The binder covered one face of the β-sheet of a membrane-anchored ubiquitin-fold protein from flowering plants, together with the neighbouring loops and the start of its tail. This surface mixed exposed hydrophobic side chains with basic and polar ones.

Target sequence: MAGGKEPIEVKFRLFDGTDIGPSKYDPNTTVTALKEFVLARWPQDKEIVPKTVNDVKLINAGRILENSKTLAESRVPVGEVPGSVITMHVVVRPPQSNKSEKQQSNSPKPNRCGCTIL

Starting design, a helical minibinder of 91 residues: NRGIRMLRRIIRRLRRQFKRQQRAQMRLIRRAERFHRNMRLSGEDRRMMERVIELMIDASEETVIPYMIIFELLDRMLERMEARDRRRRNQ

Predicted starting complex, target first:
Amino acid sequence: MAGGKEPIEVKFRLFDGTDIGPSKYDPNTTVTALKEFVLARWPQDKEIVPKTVNDVKLINAGRILENSKTLAESRVPVGEVPGSVITMHVVVRPPQSNKSEKQQSNSPKPNRCGCTIL
Amino acid sequence: NRGIRMLRRIIRRLRRQFKRQQRAQMRLIRRAERFHRNMRLSGEDRRMMERVIELMIDASEETVIPYMIIFELLDRMLERMEARDRRRRNQ
Repeated sequence: MAGGKEPIEVKFRLFDGTDIGPSKYDPNTTVTALKEFVLARWPQDKEIVPKTVNDVKLINAGRILENSKTLAESRVPVGEVPGSVITMHVVVRPPQSNKSEKQQSNSPKPNRCGCTIL
Repeated sequence: NRGIRMLRRIIRRLRRQFKRQQRAQMRLIRRAERFHRNMRLSGEDRRMMERVIELMIDASEETVIPYMIIFELLDRMLERMEARDRRRRNQ
């Protein structure tokens, strides 16, 4: 038996109580990668649909997980019972649809951050 | 177990109330966005309305974060109580 990597089974609970997953993740999976998984699987029939990783926060153990850390670095618990699934709660910042520069005449703006002023 | 049933009821009612609050808040944000889109606001008024919408969105997120932490802690508490109850009943 080669691999001793202990995958962590995680499901993501949305504000309305529905879940995405569960799925298994390597402990060195980053929080950013988890958020990308959440975005790819987000139900499109929800009133709030996140567009980017920055629209999503993950809650575990009463804390907001940091993007640059892995599951192991975030100390995500293995669970109290063998085979248990870790539930993370998801916070979504509503995307602002009308915030744009009036004249975006030429070049594409990478990152889509429309805040040029202030 | 009566404590378990009470906690389940609290979680269910709080989640339902939160969903209603979130829907109402999103309706207000969308109305503000429609106003901004449809009115011919001057440059400064236009920028002020954009700032208002941004603040409404920020406030929405600041409200949601504590609720999601509350739900996570309550869900964990319920799981622990249920596991303890199963152990007792098997003795």

Nothing was measured in the lab: every structure and every outcome was a computational prediction. Each variant was made from the best design so far, called the parent, and compared with it. All changes were in the binder.

## Variant 1: p.Glu33Asp

No effect on affinity was expected from p.Glu33Asp. In binder helix 1, Glu33 had only grazed Pro95, Gln96 and Ser97 of the target's tail. The shorter Asp33 hydrogen-bonded to target Ser97 and Asn98, and binder Glu50 gained a backbone hydrogen bond with target Gln96. Such bonds compete with water, which may explain why they brought no advantage. The parent was kept.

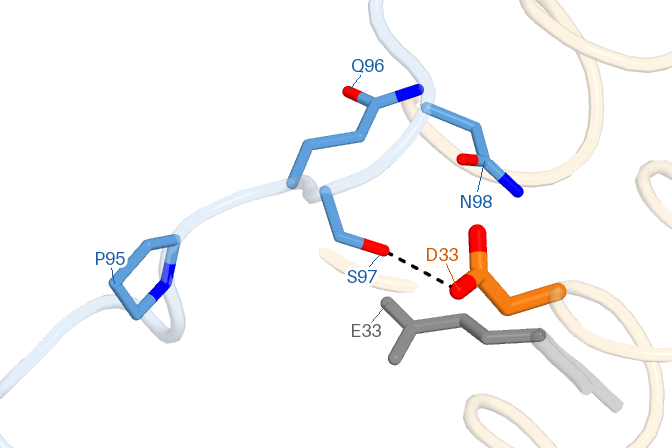
The p.Glu33Asp site, with the old side chain in gray, the new one in orange and target Pro95, Gln96, Ser97 and Asn98 in blue. In every panel, a dashed line is a polar contact in that particular model; a bond that most other predictions lack is treated as absent in the text.

## Variant 2: p.Arg51Ile

The change p.Arg51Ile was predicted to disfavor complex formation and was dropped. Arg51, in binder helix 2, had no consistent partner on the target, yet with isoleucine the complex could not be modelled reliably. The contacts did not explain this loss.

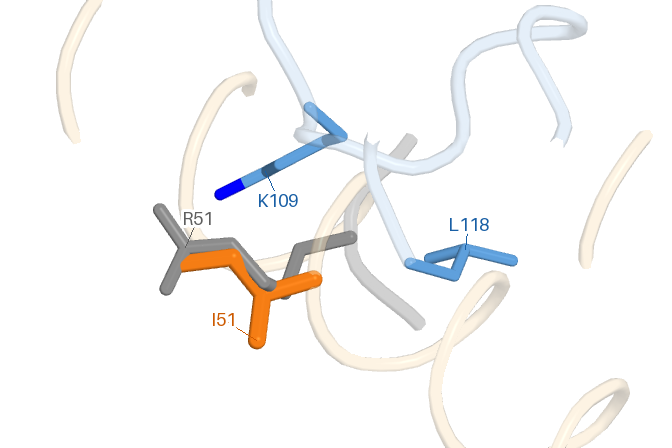
The p.Arg51Ile site with target Lys109 and Leu118.

## Variant 3: p.Glu33Lys

Relative to the parent, p.Glu33Lys weakened the predicted association. Binder Glu33 had rested lightly against the target's tail, whereas the lysine variant's placement was uncertain. Since aspartate had been tolerated, the reversed charge or longer side chain may have been responsible. Glutamate stayed.

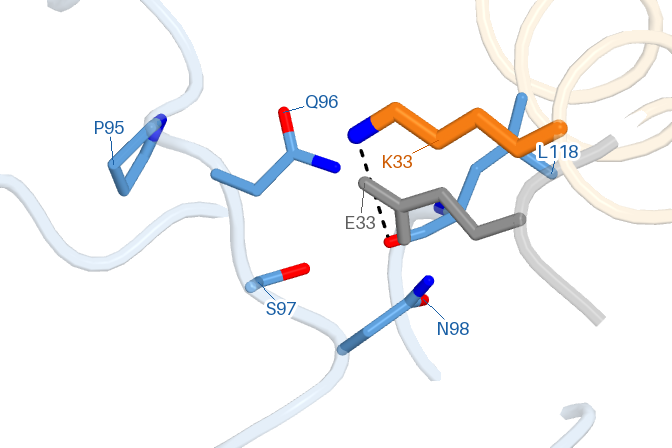
The p.Glu33Lys site with target Pro95, Gln96, Ser97, Asn98 and Leu118.

## Variant 4: p.Met68Arg

After p.Met68Arg, the binder was expected to bind more loosely. Met68, in helix 2, had nestled against target Phe15, His89 and Val91, and with arginine no dependable binding arrangement emerged. Methionine is flexible and nonpolar, so it moulds well to such a patch, where burying a charge would probably be costly. The change was rejected.

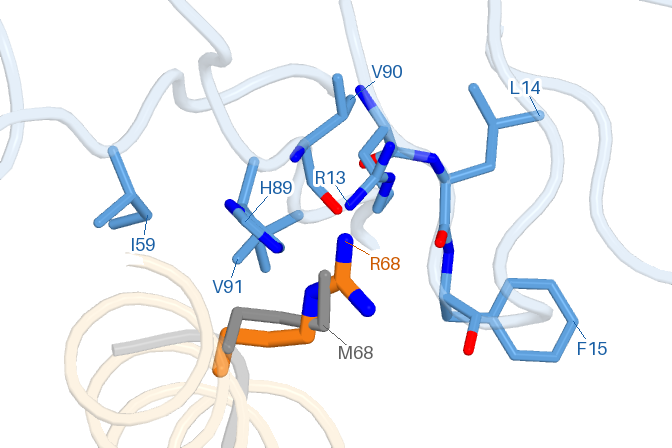
The p.Met68Arg variant laid onto the parent's pose, with target residues including Phe15, His89 and Val91.

## Variant 5: p.Arg51Gly

The predicted effect of p.Arg51Gly on affinity was neutral, and the parent stood. Neither residue held a lasting contact with the target. The arginine side chain thus seemed dispensable, and its removal alone could not account for the isoleucine result.

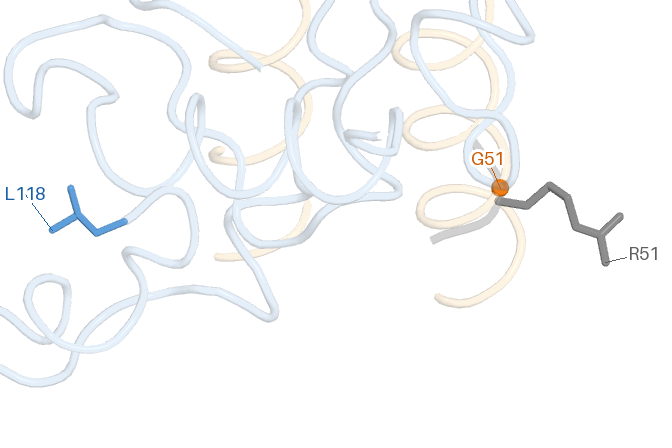
The p.Arg51Gly site with target Leu118.

## Variant 6: p.His36Arg

As modelled, p.His36Arg left complex formation unaffected. His36, in binder helix 1, had brushed target Asn98. The longer arginine hydrogen-bonded to target Gln96 and the backbone of Ser97, but added polar contacts with the tail again appeared to be worth little. It was not carried forward.

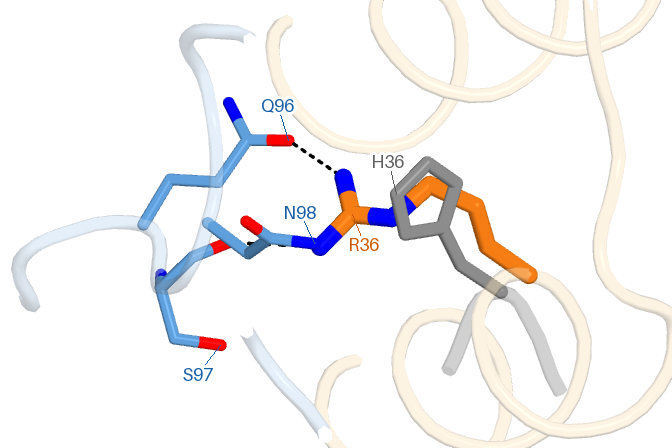
The p.His36Arg site with target Gln96, Ser97 and Asn98.

## Variant 7: p.His36Tyr

Compared with the parent, p.His36Tyr did not alter the computed association. The larger ring lay against target Asn98, which histidine had scarcely reached, while binder Glu54 lost its salt bridge to target Lys99. These shifts may have cancelled, or both may have been minor. Histidine remained.

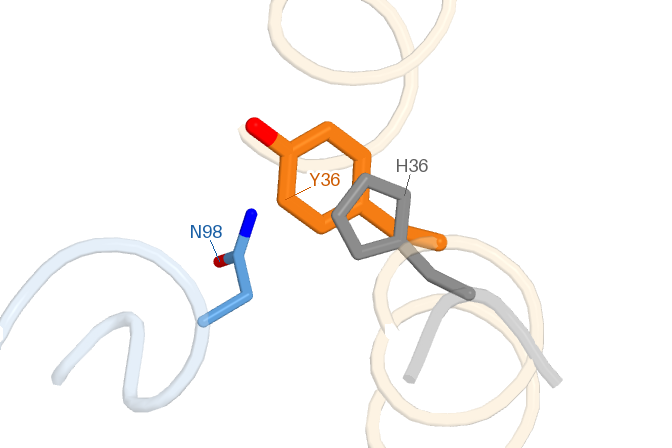
The p.His36Tyr site with target Asn98.

## Variant 8: p.Arg51Tyr

With p.Arg51Tyr, the binder was predicted to bind as before, so the parent was retained. Like arginine, tyrosine found no regular partner on the target. Tolerance of both tiny glycine and bulky tyrosine suggested a position outside the working interface.

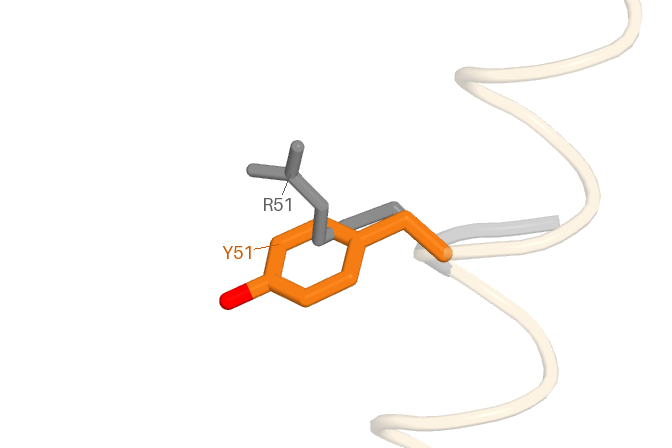
The p.Arg51Tyr site, with the parent laid onto the new pose and no target residue near enough to draw.

## Variant 9: p.Glu50Asp

For p.Glu50Asp, no effect on affinity was predicted. Glu50, in binder helix 2, had skimmed target Gln96, Asn98 and Ser100. Aspartate preserved the charge and the faint contacts with Gln96 and Asn98, while binder Arg30 came to rest on target Glu47. Side-chain length seemed unimportant at this loose edge, and the change was set aside.

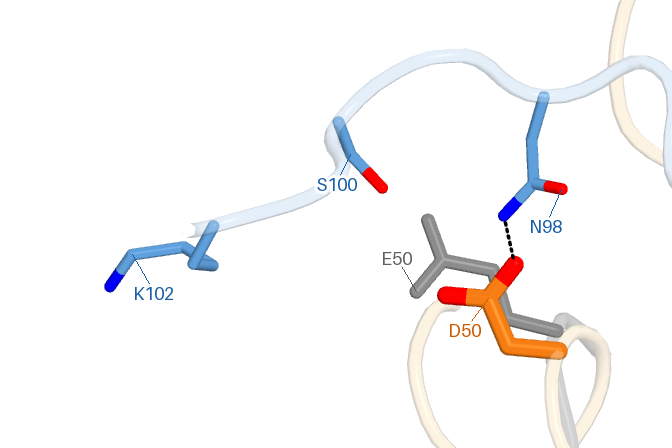
The p.Glu50Asp site with target Asn98, Ser100 and Lys102.

## Variant 10: p.Ile69Thr

The change p.Ile69Thr was expected to leave complex formation unaffected. In binder helix 2, both residues sat against target Ile59 and Gly62, and the variant added a backbone hydrogen bond between binder Glu50 and target Gln96. Threonine is smaller and more polar but shares isoleucine's β-branched shape, which probably preserved enough of the fit. The parent was unchanged.

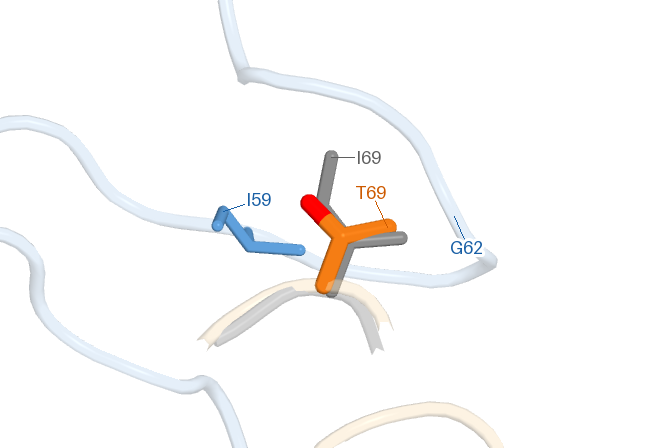
The p.Ile69Thr site with target Ile59 and Gly62.

## Variant 11: p.Glu72Ser

Relative to the parent, p.Glu72Ser strengthened the predicted association. Glu72, in binder helix 2, had pressed against target Ile59, Asn60, Ala61 and His89 while hydrogen-bonding to the backbone of Ala61 and Gly62. Serine kept those bonds and the His89 contact. Binder Asp75 also settled against target His89, and binder His36 hydrogen-bonded to target Asn98.

A small, neutral hydroxyl plausibly satisfied the loop backbone without the cost of partly burying a carboxylate. This variant became the parent.

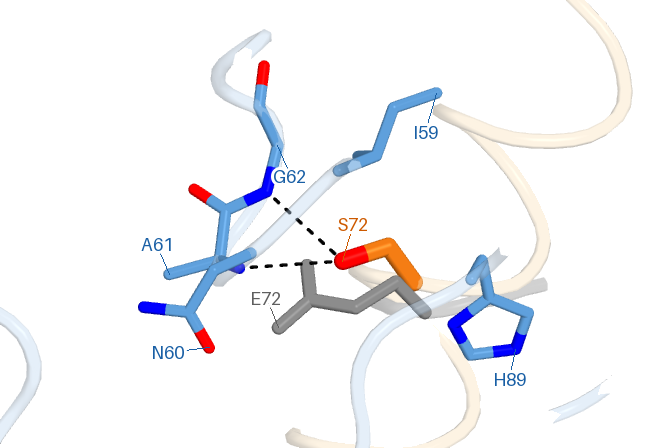
The p.Glu72Ser site with target Ile59, Asn60, Ala61, Gly62 and His89.

## Variant 12: p.Arg76Leu

After p.Arg76Leu, the binder was predicted to bind more tightly. Arg76, a helical turn beyond Ser72, had made only glancing contact with target Ala61, whereas leucine packed against it. Alanine's methyl group offers nothing to a charge, so a nonpolar neighbour probably suited it better. The change joined p.Glu72Ser in the parent.

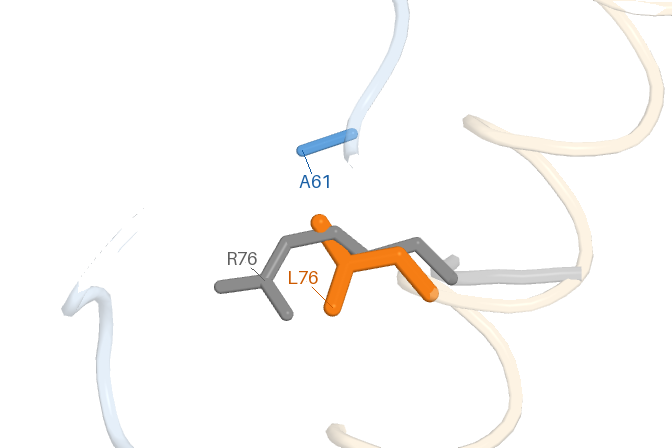
The p.Arg76Leu site with target Ala61.

## Variant 13: p.His36Tyr

On this parent, the expected effect of p.His36Tyr on affinity was neutral. Binder His36 now had no persistent target contact. Tyrosine leaned on target Asn98, and binder Arg30 met target Glu47, but these peripheral additions apparently counted for little. The change was not adopted.

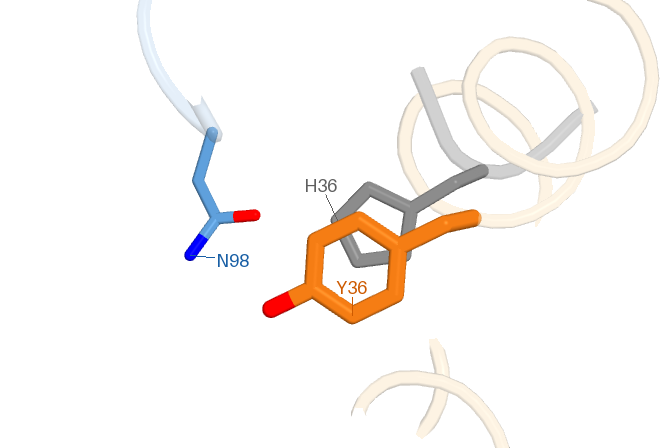
The p.His36Tyr site beside target Asn98.

## Variant 14: p.Ile65Leu

As modelled, p.Ile65Leu disfavored complex formation. Ile65, in binder helix 2, had rested on Lys57 and Val91 of the target's sheet, and leucine traded both for Ile64 in a target loop. The side chains differ only in where they branch, so shape rather than hydrophobicity was the likely cause. The parent kept its isoleucine.

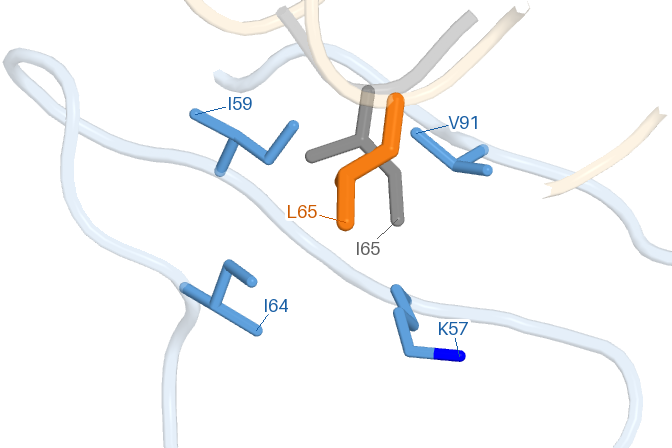
The p.Ile65Leu site with target Lys57, Ile59, Ile64 and Val91.

## Variant 15: p.His36Ser

Against the parent, p.His36Ser made no difference to the predicted association and was not kept. Neither histidine nor serine engaged the target consistently. With basic, aromatic and small polar replacements all tolerated, binder position 36 seemed to contribute little.

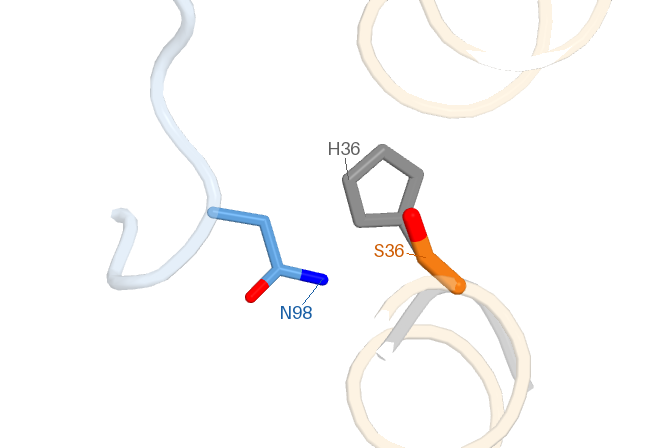
The p.His36Ser site with target Asn98.

## Variant 16: p.Phe18Gly

After p.Phe18Gly, the binder was expected to bind far more tightly. Phe18, in binder helix 1, had lain against target Phe15, which glycine hardly touched. However, binder Val64 and Tyr67 now closed onto Phe15, and binder Gln22 reached target Ile48. Binder Ser72 lost its hydrogen bond to the backbone of target Ala61.

The bulky ring may have acted as a spacer, making its own contact while keeping other residues from theirs. This variant became the parent.

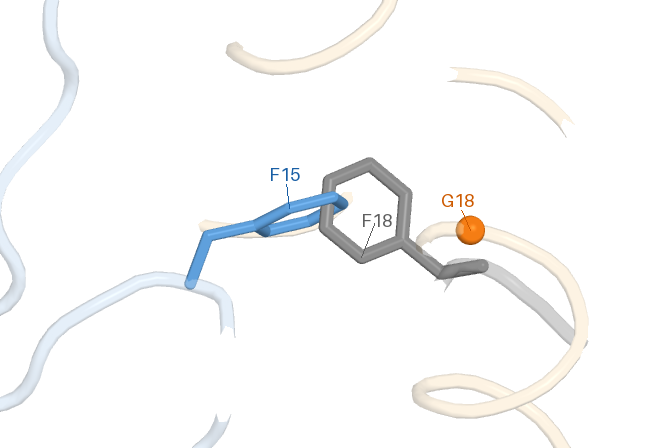
The p.Phe18Gly site with target Phe15.

## Variant 17: p.Ile65Lys

No effect on affinity was predicted for p.Ile65Lys, and the parent stood. The new lysine exchanged target Lys57 for Ile64 but retained Val91, presumably through its long hydrocarbon stem. Elsewhere, binder Glu33 hydrogen-bonded to the backbone of target Ser97, binder Met68 reached target Leu14, and binder Val64 left target Val91.

Keeping position 65 on Val91 may explain why lysine fared better than leucine, although they were tried on different parents.

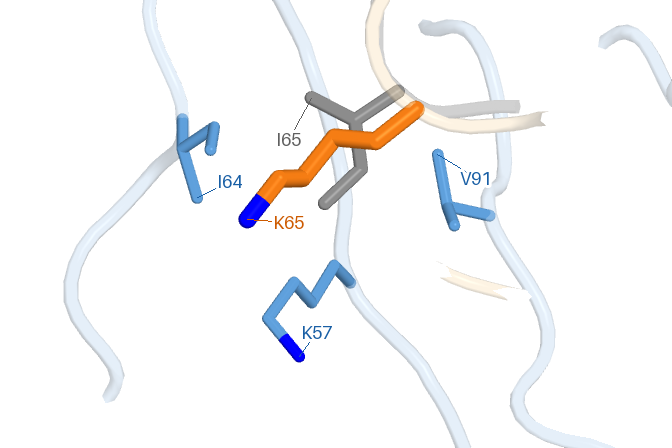
The p.Ile65Lys site with target Lys57, Ile64 and Val91.

## Variant 18: p.Ile69Thr

On this parent, p.Ile69Thr was computed to leave complex formation unaffected. Isoleucine had touched target Ile59 and Gly62, while threonine held only Gly62, suggesting that this contact with Ile59 was expendable. The change was not carried forward.

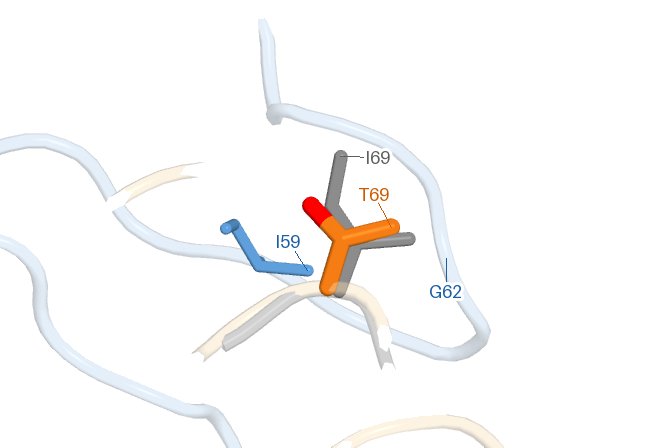
The p.Ile69Thr site beside target Ile59 and Gly62.

## What the target wanted from a binder

The best design carried p.Phe18Gly/p.Glu72Ser/p.Arg76Leu. It ranked far above the start in predicted binding, and its interface was modelled with confidence.

Final sequence: NRGIRMLRRIIRRLRRQGKRQQRAQMRLIRRAERFHRNMRLSGEDRRMMERVIELMIDASEETVIPYMIIFSLLDLMLERMEARDRRRRNQ

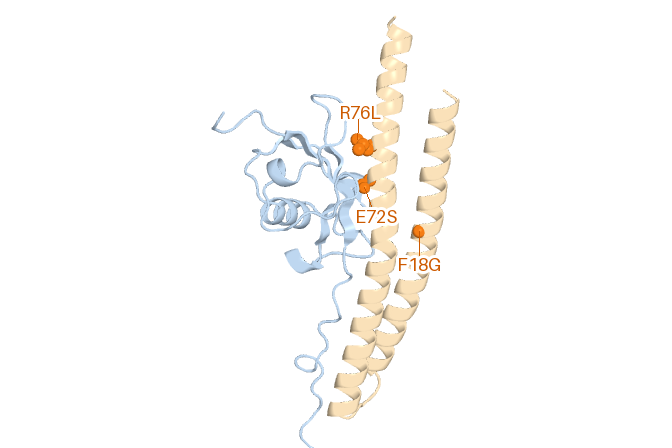
The whole final complex, with the target in pale blue, the binder in pale orange and the side chains that differ from the start as orange spheres.

The predictions favored a largely nonpolar stripe along binder helix 2. Val64, Tyr67, Met68 and Phe71 gathered around target Phe15, while Val64, Ile65 and Met68 covered target Val91. Acidic binder residues flanked the stripe, with Asp58 pairing with target Arg93, Glu61 with Lys57 and Arg93, and Asp75 with Arg13. From helix 1, Arg15, Lys19, Gln22 and Met26 covered the target's Phe15 loop and Ile48. Of these binder positions, only 65 and 68 were varied, so the other roles rested on modelled contacts alone.

The preferred side chains were minimal at binder position 18, small and hydrogen-bonding at 72, and nonpolar at 76, where leucine ended up against target Val78. Position 68 favored methionine over arginine, 65 seemed to need a shape that reached target Val91, and 69 accepted either β-branched residue tried.

The predictions argued against a bulky ring at binder position 18, a long charged side chain at 68, 72 or 76, and leucine at 65. Lysine at 33 and isoleucine at 51 were also disfavored, for less clear reasons. Extra contacts with the target's polar tail brought no predicted benefit by themselves, and the gains came with changes facing its Phe15 and Ala61 loops.